# Side-chain recognition between a minibinder and YbeY

The target was endoribonuclease YbeY from Nitrospinota, possibly a single domain of the protein.

Target sequence: MPVLVKNDQSVHKIDIRWIKKEARRVLSALDLENEELSILLTDDARIHELNLQYRDKDQATDVLSFPQDEDAVNETGDRLLGDVVLSVETADRQAHDHHLSLQEELILLLIHGILHLMGYDHETSRKDASFMKSKTQEIFGHIFPGRQPSGTSNF

Starting binder, 88 residues: SENNRGFAPGFLLSPDERYAHNKDLIKDFARENGKDVEGKTMDEILSLLDQEQKDELMIVYYMEKKGLSEEEAKEKLKEMKRRVKASR

Predicted starting complex, target first:
Amino acid sequence: MPVLVKNDQSVHKIDIRWIKKEARRVLSALDLENEELSILLTDDARIHELNLQYRDKDQATDVLSFPQDEDAVNETGDRLLGDVVLSVETADRQAHDHHLSLQEELILLLIHGILHLMGYDHETSRKDASFMKSKTQEIFGHIFPGRQPSGTSNF
Amino acid sequence: SENNRGFAPGFLLSPDERYAHNKDLIKDFARENGKDVEGKTMDEILSLLDQEQKDELMIVYYMEKKGLSEEEAKEKLKEMKRRVKASR
């Protein structure tokens, strides 16, 4: 299962190999082993532009999820799941508020973003919101045993 | 088969891998909009486009690579934008 990562920010040191490894663990836990995922690690300015362009929200956010066309496949026939965009700047601030490391927060947001790519939408369905919260906590606890977000976290 | 590669608006994750099949379409569109594409990566070329031009590029992609009418391509773009989600 290919996980593509592009790192467009240099303020925070990010272990790209580790991000790919944990992303593969998340995909496996969701039965998405045969799908391609792309991850963009960026900053508040860039994610602000994307949030305005695609969601009409004139503000930064922590994560955006961009689904692909339903028939999109790579050269080996894997379905293209889509793109998850993470603001490392927002994640760093949220990690402090959630009593997590930056790495833990990035994985938390990544799980959430992948669930959106699967079609769950917490903004339009209370059932989806409950499922996404429960599933996020389950997978996060598997990757980081004994850890959980606290404080102002919504996960 | 080249028409099966996905195209994510505003993104350039590994553009040579994602947009390899659409390089000429992207370069031609940027040139038609007065942009200098010579010697630039796909990331650099796409960064020269404003939001409206990126939307137009997606419409051209759907028309030329997916065979949609202009009205169908515009509706497809709206659908894809509606599917973009955030945590909040």

The target's site spanned a strand surface (L4, K6, S38, L40), a helix bearing Q53 and Y54, a stretch from D62 to E75, and the region around H116 and D121. All structures and binding outcomes here came from computational prediction, and none from experiment. Each round altered the parent sequence, meaning the best design up to that point, and was judged against it.

## Round 1: N4D and S14F

With N4D and S14F, the binder was predicted to bind better, and both replacements were kept. Its loop residue S14 had only grazed target L4, whereas F14 packed against K6, S38, I39, L40 and D83, relieving binder L13 of S38 and I39. D4 lost the backbone hydrogen bond that N4 had made with target V73. A broad ring covering the strands was the likelier source of the gain, though neither replacement was tested alone.

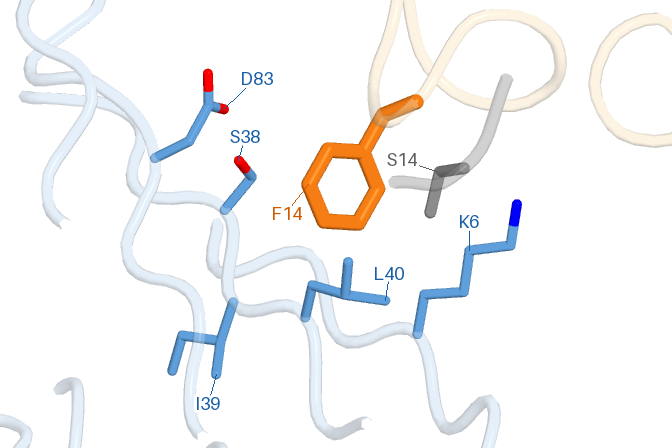
S14F beside target K6, S38, I39, L40 and D83, with the old side chain gray, the new one orange and target residues blue. The close-ups each come from a single predicted structure, whose polar contacts are dashed; the text counts only contacts that most of the models share.

## Round 2: A8V

A8V was computed to be unfavorable and was dropped. In the binder's first helix, A8 had rested against target Q68, but V8 found no stable partner. Binder R88 also lost its hydrogen bond to target Q94. Branched valine may have suited this helical position less well than compact alanine.

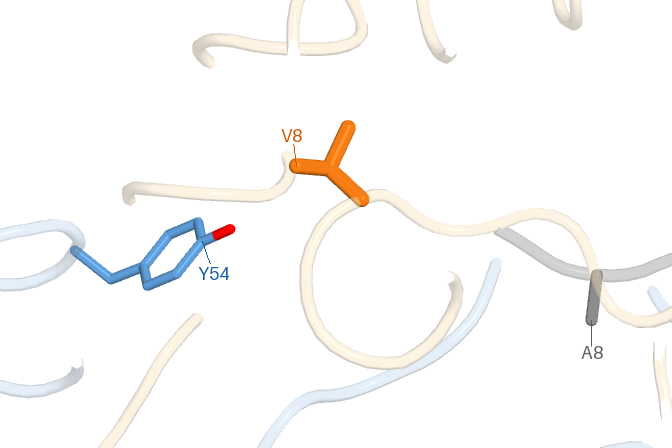
A8V near target Y54, with the old binder laid onto the new pose.

## Round 3: E79K

E79K left predicted binding essentially unchanged and was not adopted. Neither side chain at this position in the binder's fifth helix held a lasting target contact, which probably explained why reversing the charge mattered so little.

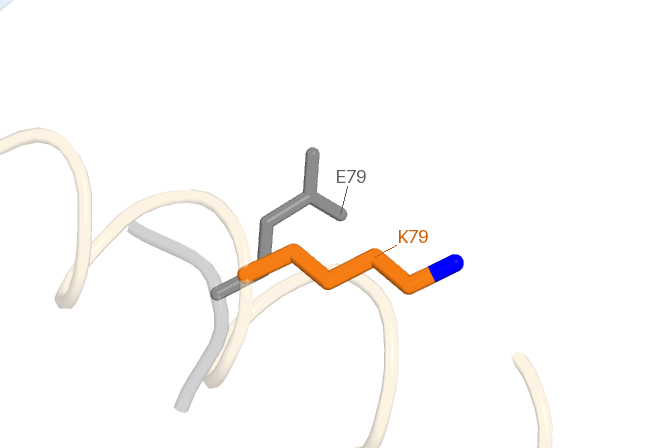
E79K, with no target residue near enough to be drawn.

## Round 4: K76Y and V84L

Predicted binding was much weaker with K76Y and V84L, and the parent sequence stood. In the fifth helix, Y76 exchanged a salt bridge to target D69 for a hydrogen bond and packing. In the binder's tail, L84 retained target Y54 and F66 but lost R55. Binder Q51 and S87 gained hydrogen bonds, while A86 lost its backbone bond to target H116. Either the missing charge pair or a tail displaced by leucine could have been responsible.

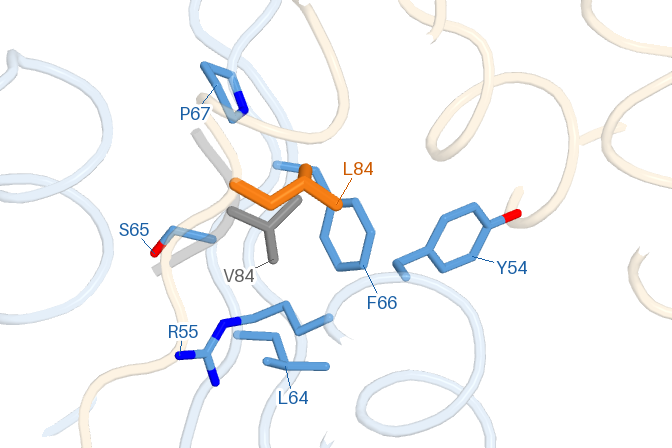
V84L among target Y54, R55, F66 and P67.

## Round 5: R5L

R5L was computed to be roughly neutral and was not retained. In the binder's opening loop, R5 had leaned on target V73; L5 leaned on N74 instead, and binder H21 gained packing and a hydrogen bond with target E75. One modest set of contacts apparently substituted for another.

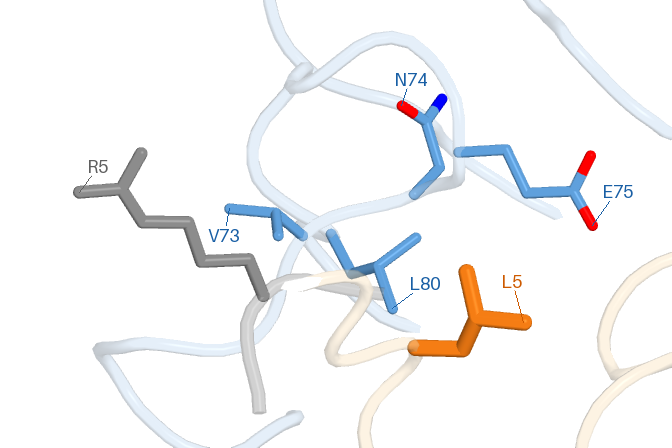
R5L beside target V73, N74, E75 and L80, with the old binder laid onto the new pose.

## Round 6: K54N

The K54N variant was predicted to bind about as well as the parent sequence, which stayed in place. From the fourth helix, lysine and asparagine alike only brushed target Q53, so the charge seemed dispensable. Binder R88 lost its hydrogen bond to target Q94 without evident cost.

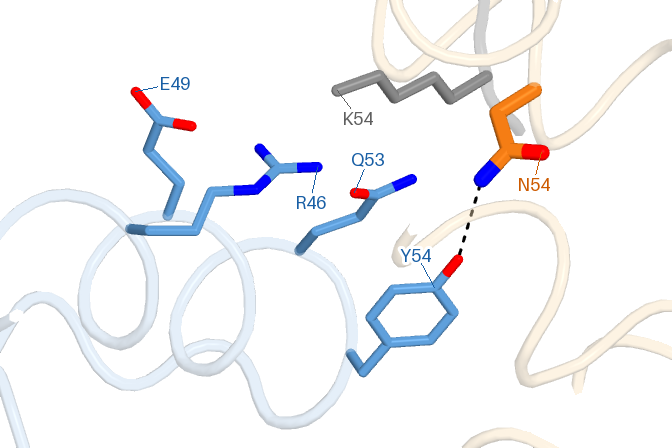
K54N near target R46, E49, Q53 and Y54.

## Round 7: G10V and K81E

Together, G10V and K81E were predicted to weaken binding, and neither was kept. Binder K81, in the fifth helix, had packed on target Y54 and hydrogen-bonded to the backbone of Q53. E81 scarcely reached Y54, and its carboxylate could not donate that bond, although binder Q51 gained one to Q53. In the first helix, V10 lost glycine's faint contact with target D83. The two effects could not be separated.

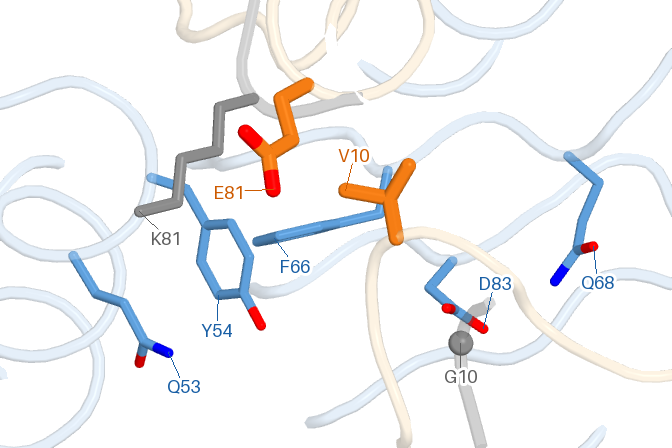
K81E and G10V with target Q53, Y54, F66, Q68 and D83.

## Round 8: G10K and K81F

The binder carrying G10K and K81F was predicted to bind worse and was set aside. K10 made a backbone hydrogen bond to target D83, and F81 preserved packing on Y54 but not the bond to Q53. Binder R18 also lost its hydrogen bond to target S38. As in round 7, the cost could have come from removing the lysine donor at 81, replacing the small glycine at 10, or both.

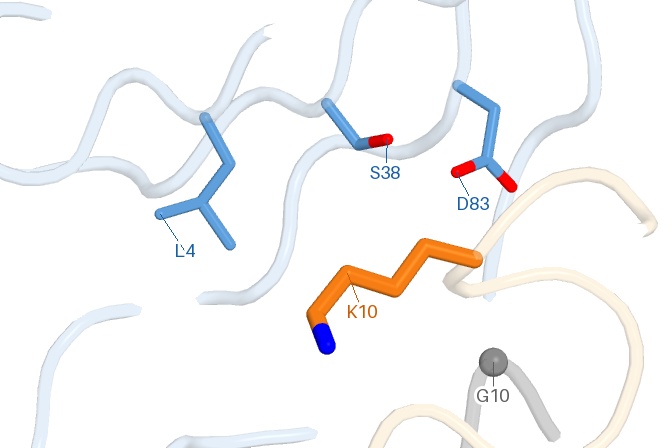
G10K near target L4, S38 and D83, with the old binder laid onto the new pose.

## Round 9: Q51F

Q51F was computed to be favorable and entered the parent sequence. In the fourth helix, Q51 had packed only on target Q53, while F51 spread across E49, L52 and Q53. The ring plausibly covered more of this helix's nonpolar surface, including the carbon stems of its polar residues. Elsewhere, binder L13 gained a backbone hydrogen bond to target K6 and E17 packed on L4 and K6, while R18 lost its salt bridge to D83.

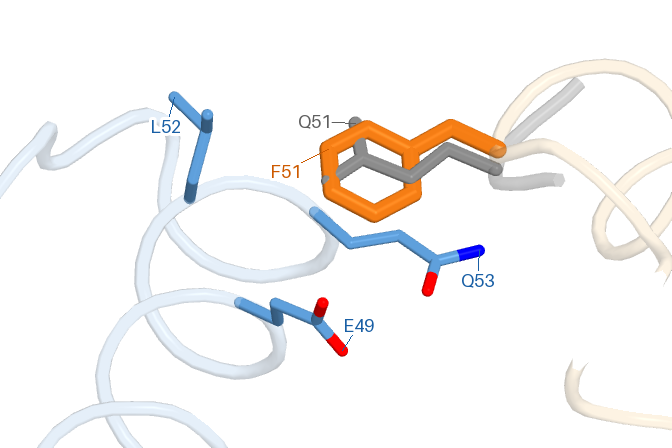
Q51F against target E49, L52 and Q53.

## Round 10: E17W

E17W made predicted binding far weaker and was rejected. Binder loop residue E17 had packed on target L4 and K6 and formed a salt bridge with K6; W17 held no persistent contact. The binder shifted, bringing its L12 onto target L50, F66 and D83, while L13 lost its bond to K6 and F14 left L4. The acid had probably helped fix the loop on the strands, a role that neutral, bulky tryptophan could not fill.

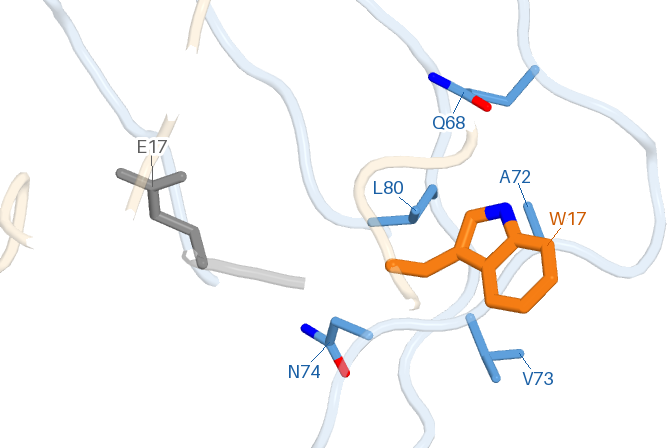
E17W with target Q68, A72, V73, N74 and L80, the old binder laid onto the new pose.

## Round 11: E17L and D43S

The pair E17L and D43S was computed to be strongly unfavorable and was discarded. Both binder acids had formed salt bridges with target K6. L17 made no stable contact, S43 in the third helix hardly reached K6, and the backbone bond from L13 disappeared again. With round 10, this suggested that K6 needed a charged partner, although the share due to D43S remained unknown.

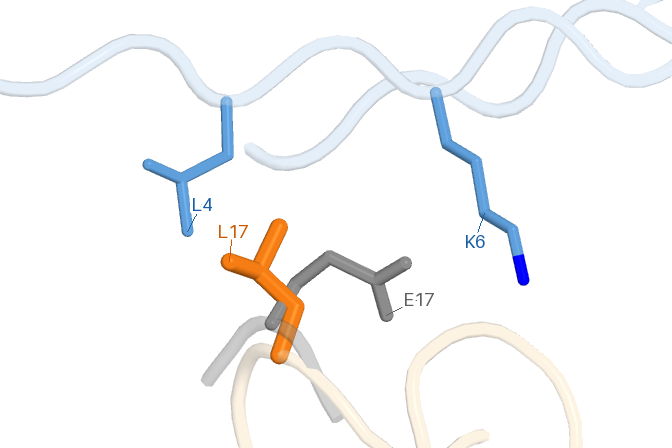
E17L near target L4 and K6.

## Round 12: G6F, A8F and A86L

With G6F, A8F and A86L, the design was predicted to bind much worse, so the parent sequence remained. Binder F6 merely skimmed the target loop around Q68, while F8 gained packing on Y54 and a backbone bond to Q68. In the tail, L86 moved from target R55 to T61 but kept its bond to H116. Despite other new contacts, binder F14 and E17 lost their packing on target L4, and R5 its salt bridge to E75. The added bulk may have unseated the binder, though no single replacement could be blamed.

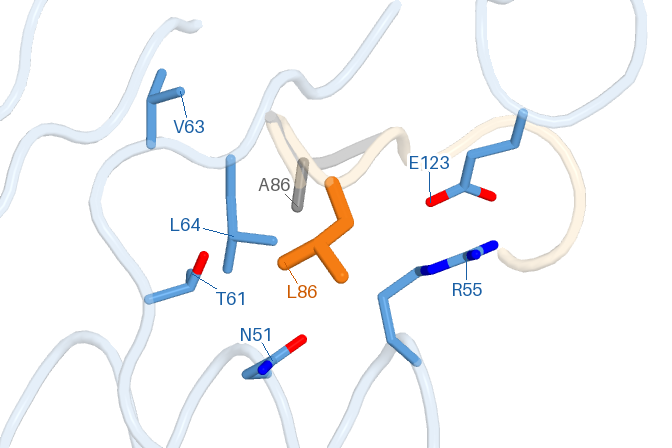
A86L among target N51, R55, T61, V63 and L64.

## Round 13: F14N, K85N and R88H

Predicted binding fell steeply with F14N, K85N and R88H, and none was carried forward. N14 gave up the ring's coverage of the target strands. In the tail, N85 still contacted target S65 and H116 but lost the salt bridge to D121, while H88 lost the salt bridge to D62 and the hydrogen bond to Q94. The binder changed position, and its L13 left target L50 and F66. Weakening separate anchors at once probably explained the large loss.

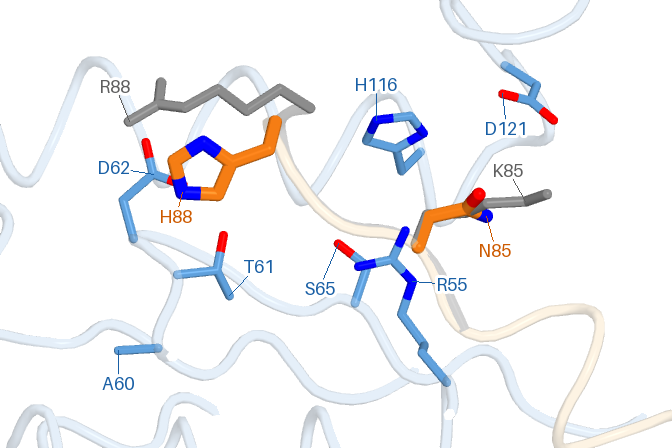
K85N and R88H near target D62, S65, H116 and D121.

## Round 14: P15A

P15A was computed to be highly unfavorable and was not kept. Binder P15 had made only glancing contact with target K6, too little to explain the result directly. Yet with A15 the pose moved, binder L13 lost its hold on target K6 and L50, and R5 lost a salt bridge to E36. Proline's restricted backbone may have organized the loop carrying F14 and E17.

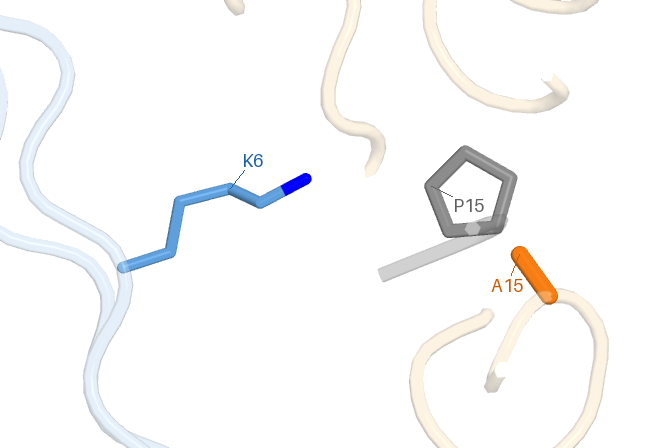
P15A near target K6.

## Round 15: N3D, R31K and E79K

Predicted binding was stronger with N3D, R31K and E79K, and all were retained. In the opening loop, N3 had grazed target E75, and D3 lightly touched V73 and N74 as well. Position 31, in the second helix, made no steady contact either way. K79 removed a like-charge approach between E79 and target D69, and binder G6 gained a backbone hydrogen bond to target Q68. Relief of repulsion was plausible, but E79K alone had been neutral on an earlier parent sequence, so the cause remained uncertain.

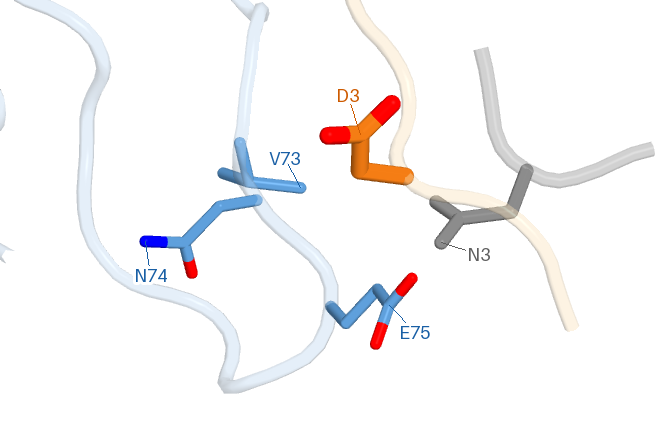
N3D beside target V73, N74 and E75.

## What the target favored

The best design combined N3D, N4D, S14F, R31K, Q51F and E79K. It was predicted to bind far better than the starting binder, with a confidently modelled interface.

Final sequence: SEDDRGFAPGFLLFPDERYAHNKDLIKDFAKENGKDVEGKTMDEILSLLDFEQKDELMIVYYMEKKGLSEEEAKEKLKKMKRRVKASR

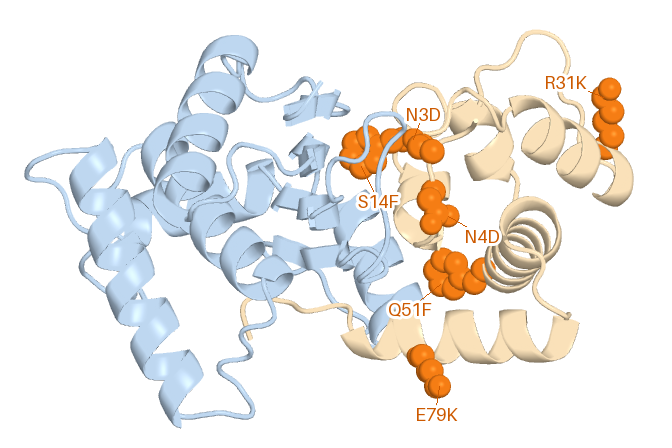
The final complex, with the target pale blue, the binder pale orange and side chains differing from the start as orange spheres.

The predictions favored aromatic coverage of two target surfaces, by binder F14 on the strands and F51 on the helix around L52. They also favored acids at binder positions 17 and 43 facing target K6, and proline at 15 in the loop carrying F14 and E17. Binder P9, L13 and V84 supplied nonpolar packing around target Y54 and F66, while K76 and K85 paired with target D69 and D121, and K81 lay against Y54.

The predictions disfavored removing these charged partners or enlarging binder positions 6, 8, 10, 84 and 86, although most of that evidence came from combined replacements. Binder positions 5, 54 and 79 tolerated the substitutions tried there.